A nanobody against a Pseudomonas LytTR family DNA-binding domain-containing protein

The starting design is a 113-residue nanobody that sits against strands and adjoining loops of a LytTR family DNA-binding domain-containing protein from Pseudomonas. All structures here are models, and every effect on binding is an estimate that no experiment has tested.

Target: MQILVIKAEEHYVRITTSRGEELVLYRFSNALADVAEEDGSRVHRSYWVRRCAVVSRRTHGKNMELLMSNGVVVPVSRCYHELVNKMVRVQG

Starting nanobody: EVQLVESGGGVVQPGGSLRLSCVASRISFIPEPMAWYRQTPGNQRDWLATIADDGNQYYADSVKGRFTVSRDNAKNTVYLQMNSLRPEDTALYYCRDLRGKYWGQGTLVTVSS

Numbering is sequential along each chain, not by an antibody scheme. The nanobody's Pro33 in CDR1, Tyr58 in CDR2 and Leu98 in CDR3 together cover the target's Val55, Leu67, Ser69 and Gly71. Its Trp47 and Thr50 hydrogen-bond to the backbone of target Ser69, and its Asp61 to target Ser18. Arg99 in CDR3 hydrogen-bonds to target Ser56 and lies against target Arg58. Each candidate makes one substitution in the working design, the best nanobody so far, and is compared with it.

The first candidate changes alanine 52 to tryptophan in CDR2, and the predicted verdict is an impaired binder. Ala52 only grazes the target's Val55, and with tryptophan no reliable pose emerges. The large ring may not fit there, so alanine stays.

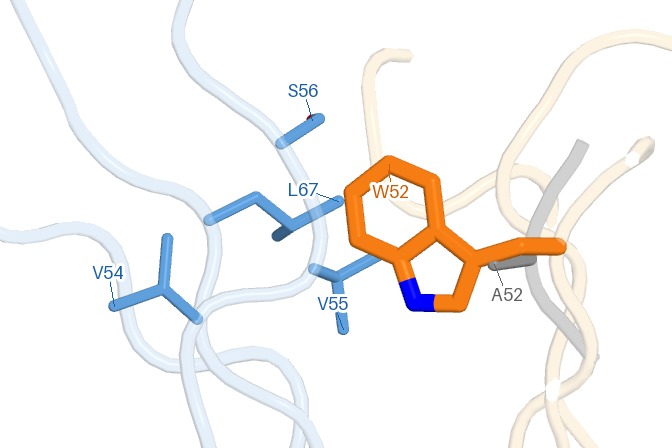
Alanine 52 to tryptophan, laid onto the earlier pose near target Val55 and Leu67, with the old side chain gray, the new one orange and target residues blue. The close-ups each come from a single predicted structure, whose polar contacts are dashed; only those that persist from model to model count as bonds in the text.

Changing lysine 101 to asparagine in CDR3 is predicted to make the nanobody bind less well. Lys101 has no consistent contact with the target, yet the variant cannot be placed with confidence. The contacts do not explain this, and lysine is kept.

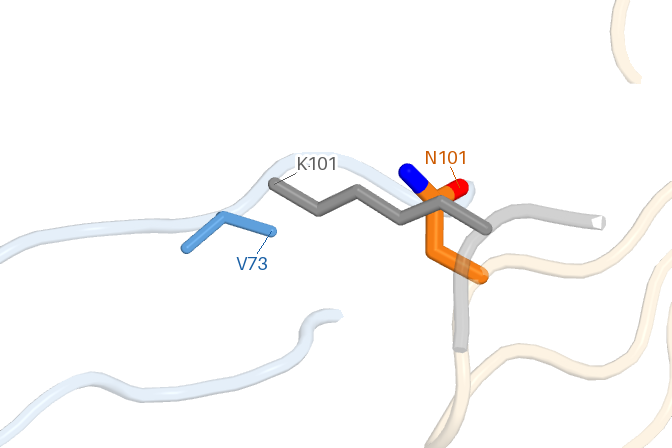
Lysine 101 to asparagine, with target Val73.

Tyrosine 58 to glycine in CDR2 is computed to be unfavorable for binding. The tyrosine rests on target Val55 and Ser69, while the glycine variant has no dependable pose. Removing the ring probably uncovers that surface and may loosen the nanobody's backbone too. Tyrosine remains.

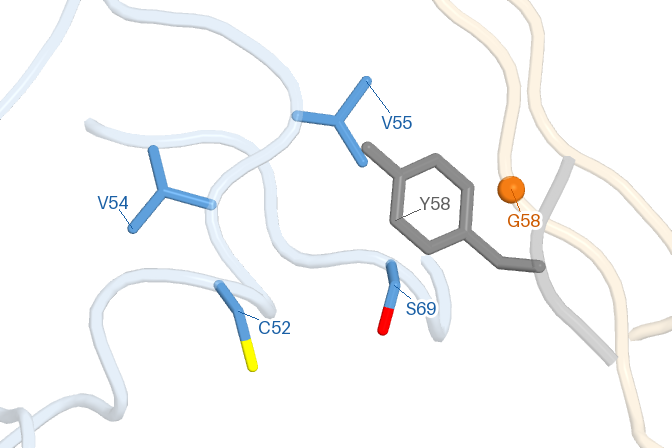
Tyrosine 58 to glycine, with target Cys52, Val54, Val55 and Ser69.

With aspartate 54 to glycine, also in CDR2, the predicted interaction benefits. Neither residue touches the target steadily, and the one gain lies elsewhere, where the nanobody's Asp46 meets target Arg19. Glycine may let the turn relax, but any such effect is indirect. Gly54 enters the working design.

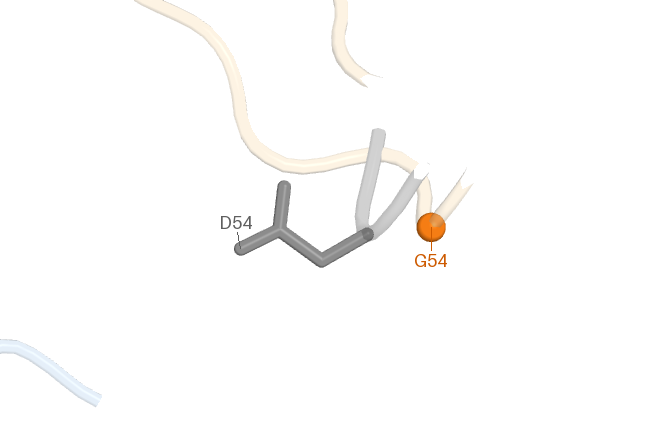
Aspartate 54 to glycine, with no target residue near enough to draw.

For alanine 52 to threonine, the prediction is a badly impaired binder. Alanine's light touch on target Val55 gives way to a complex with no trustworthy pose. Threonine branches right next to the backbone, which may be awkward here, and the substitution is dropped.

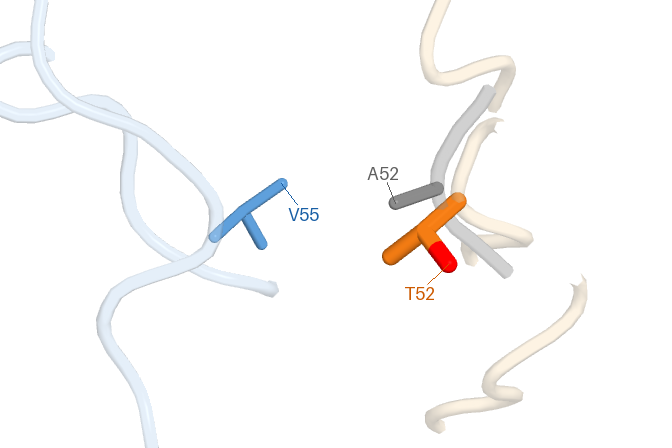
Alanine 52 to threonine beside target Val55.

Arginine 99 to tryptophan in CDR3 makes the nanobody a stronger binder in the model. In the working design, Arg99 lies close to target Arg58, pairing two positive charges. Tryptophan hydrogen-bonds to target Ser56 and packs against Ser56, Arg57, Arg58, Glu65, Leu66, Leu67 and Val73. The likely advantage is a broad, neutral ring that avoids repulsion and covers the nonpolar parts of these residues.

The pose also shifts. The nanobody's Asp61 gains backbone and side-chain contacts with target Ser18, including hydrogen bonds, while its Asp46 leaves target Arg19 and its Trp47 loses contacts with target Leu4 and Ser18. Trp99 is carried forward.

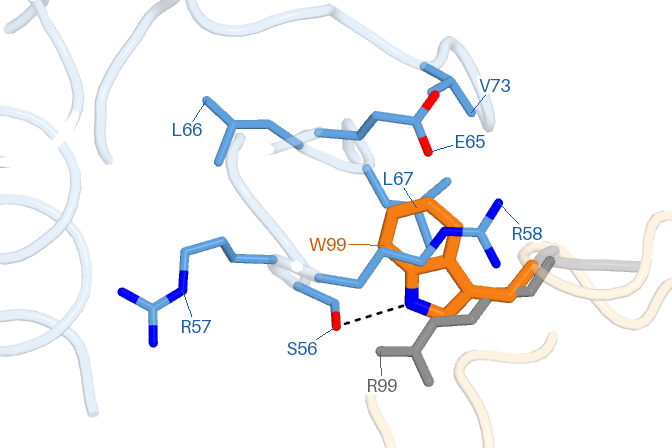
Arginine 99 to tryptophan, with the old binder laid onto the new pose, among target Ser56, Arg57, Arg58, Glu65, Leu66, Leu67 and Val73.

Tryptophan 99 to glutamine is strongly unfavorable for predicted binding. The ring's broad contact across the target strands is replaced by an uncertain pose. Glutamine can donate a hydrogen bond but presumably offers too little surface, so tryptophan stays.

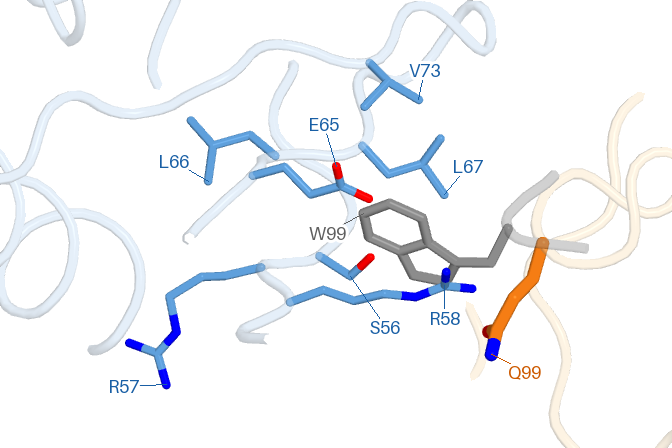
Tryptophan 99 to glutamine, with target Ser56 to Arg58, Glu65 to Leu67 and Val73.

The modeled interaction suffers greatly with leucine 98 to valine in CDR3. Leucine touches target Leu67 and Gly71, whereas the shorter valine reaches only Leu67. The nanobody's Pro33 also loses target Val55, and its Tyr37 and Trp47 lose hydrogen bonds to the backbone of target Asn70 and Ser69, respectively. A new salt bridge from its Lys101 to target Glu65 evidently does not compensate, and leucine is retained.

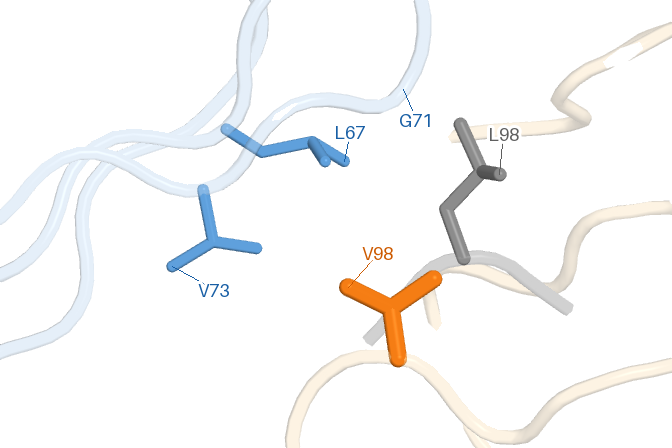
Leucine 98 to valine, with target Leu67, Gly71 and Val73.

For leucine 98 to isoleucine, the computed verdict is a much poorer binder. Leucine's fit against target Leu67 and Gly71 gives way to no credible pose. The two side chains are equal in size, so shape is the likely issue: isoleucine, like valine, branches at its first carbon. Leucine stays.

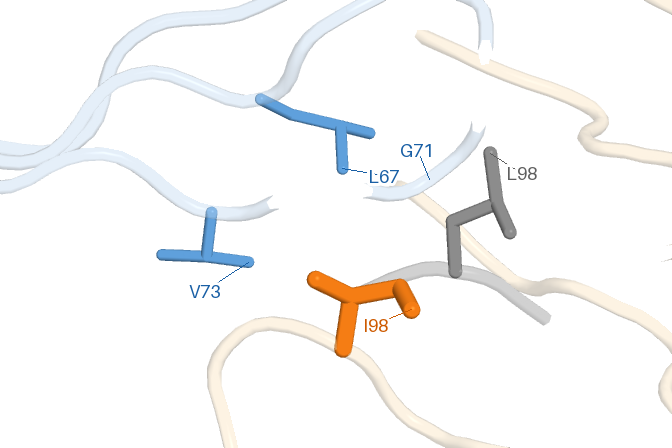
Leucine 98 to isoleucine, with target Leu67, Gly71 and Val73.

Leucine 98 to glycine leaves predicted binding about where it was. Glycine merely brushes target Leu67 and gives up Gly71, and two hydrogen bonds disappear, from the nanobody's Tyr37 to target Asn70 and from its Trp99 to target Ser56. The contacts do not account for this tolerance, which suggests that an ill-fitting side chain costs more here than an absent one. With no gain, the working design keeps leucine.

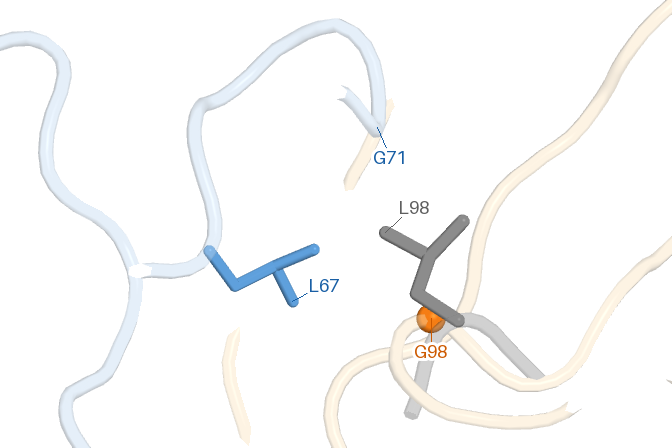
Leucine 98 to glycine, with target Leu67 and Gly71.

Tryptophan 99 to phenylalanine is computed to be very unfavorable. The variant has no convincing pose to replace tryptophan's spread from target Ser56 to Val73. Phenylalanine is aromatic but smaller, and lacks the ring NH that can donate a hydrogen bond. Either difference could matter, and tryptophan remains.

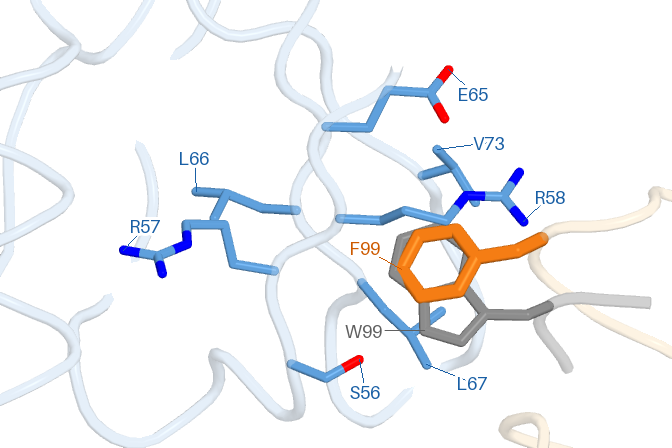
Tryptophan 99 to phenylalanine, with target Ser56 to Arg58, Glu65 to Leu67 and Val73.

With threonine 50 to isoleucine in CDR2, the predicted interaction suffers severely. Thr50 touches target Val55 and hydrogen-bonds to the backbone of Ser69, while the isoleucine variant finds no secure pose. Swapping the hydroxyl for hydrocarbon probably leaves that backbone group without a partner and adds crowding. Threonine is kept.

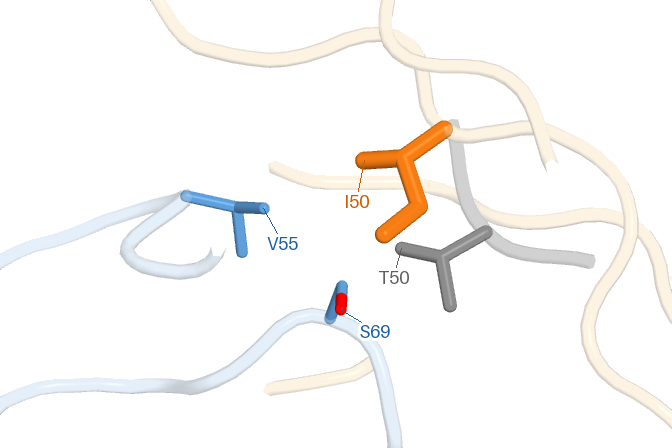
Threonine 50 to isoleucine, with target Val55 and Ser69.

Tryptophan 99 to tyrosine gives a greatly impaired binder in the prediction. Tryptophan's packing and its bond to target Ser56 again give way to an unreliable pose. Tyrosine has both a ring and a donor, so the site seems to need the particular size and geometry of tryptophan, which stays.

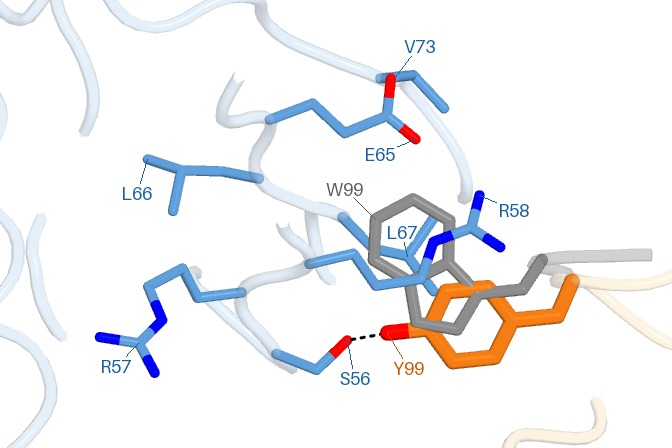
Tryptophan 99 to tyrosine, with target Ser56 to Arg58, Glu65 to Leu67 and Val73.

Leucine 98 to phenylalanine is expected to weaken binding sharply. Phenylalanine still touches target Leu67 and Gly71, but the neighboring Trp99 loses target Arg57. The ring may nudge the tryptophan out of place, although one lost contact hardly explains so large a drop. Leucine remains.

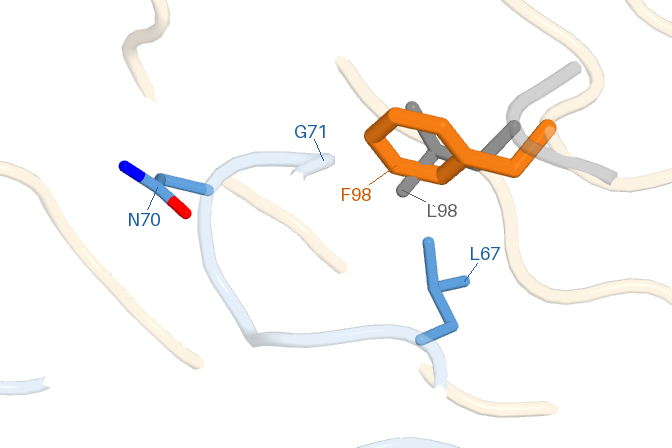
Leucine 98 to phenylalanine, with target Leu67, Asn70 and Gly71.

Alanine 52 to aspartate has essentially no effect on computed binding. Both residues only skim target Val55. This position can therefore take a charge and a little extra size, so the earlier results with tryptophan and threonine may reflect bulk and branching, though those came in different working designs. Alanine is retained.

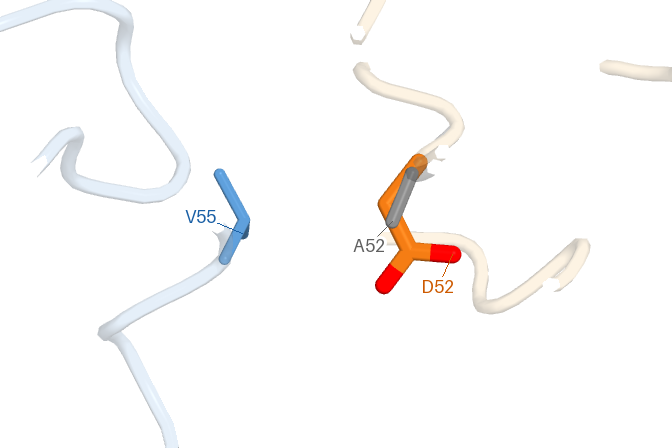
Alanine 52 to aspartate beside target Val55.

With proline 33 to valine in CDR1, the modeled interaction benefits. Valine packs against target Val55 and Leu67 just as proline does, and the nanobody's adjacent Glu32 gains a hydrogen bond to target Ser56. Releasing proline's constraint on the backbone may let the loop reach that partner while keeping its nonpolar contact. Val33 joins the working design.

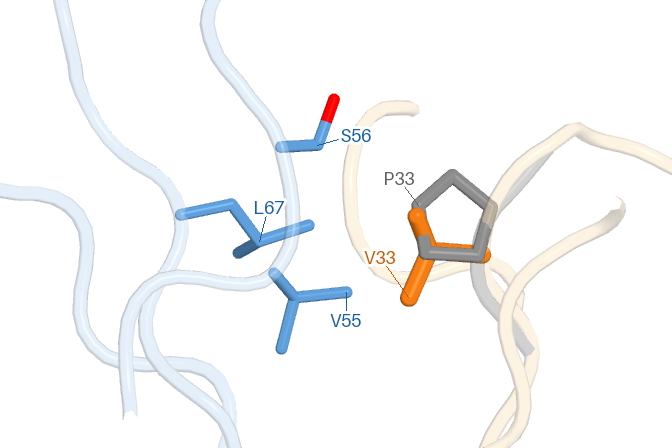
Proline 33 to valine, with target Val55, Ser56 and Leu67.

The best design overall thus carries aspartate 54 to glycine, arginine 99 to tryptophan and proline 33 to valine. It is predicted to bind far better than the starting nanobody, and its interface is modeled with confidence.

Final nanobody: EVQLVESGGGVVQPGGSLRLSCVASRISFIPEVMAWYRQTPGNQRDWLATIADGGNQYYADSVKGRFTVSRDNAKNTVYLQMNSLRPEDTALYYCRDLWGKYWGQGTLVTVSS

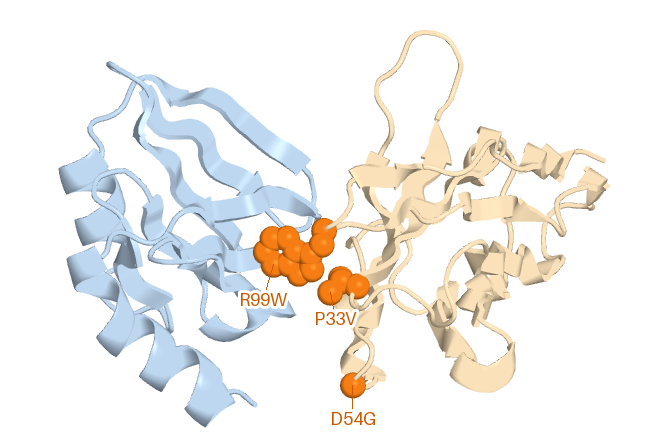
The whole final complex, with the target pale blue, the nanobody pale orange and the side chains that differ from the start as orange spheres.

The predictions favor a binder that covers the target's Val55 and Leu67 with compact nonpolar side chains and supplies hydrogen bonds around them. The clearest preference is for tryptophan at nanobody position 99, lying across target Ser56 to Arg58, Glu65, Leu67 and Val73. Valine suits position 33, Tyr58 covers target Val55 and Ser69, and leucine fits position 98, where glycine is also tolerated. Thr50, Trp47 and Tyr37 hold the backbone of the target's Ser69 and Asn70, Glu32 bonds to target Ser56, and Asp61 bonds to target Ser18 and forms a salt bridge with Arg19. Of these polar partners, only Thr50 was tested by substitution. Away from direct contact, glycine is preferred to aspartate at 54 and lysine to asparagine at 101.

The models argue against a positive charge facing target Arg58, and against glutamine or a smaller aromatic ring at nanobody position 99. They also disfavor valine, isoleucine or phenylalanine at 98, tryptophan or threonine at 52, and giving up the hydroxyl at 50 or the ring at 58.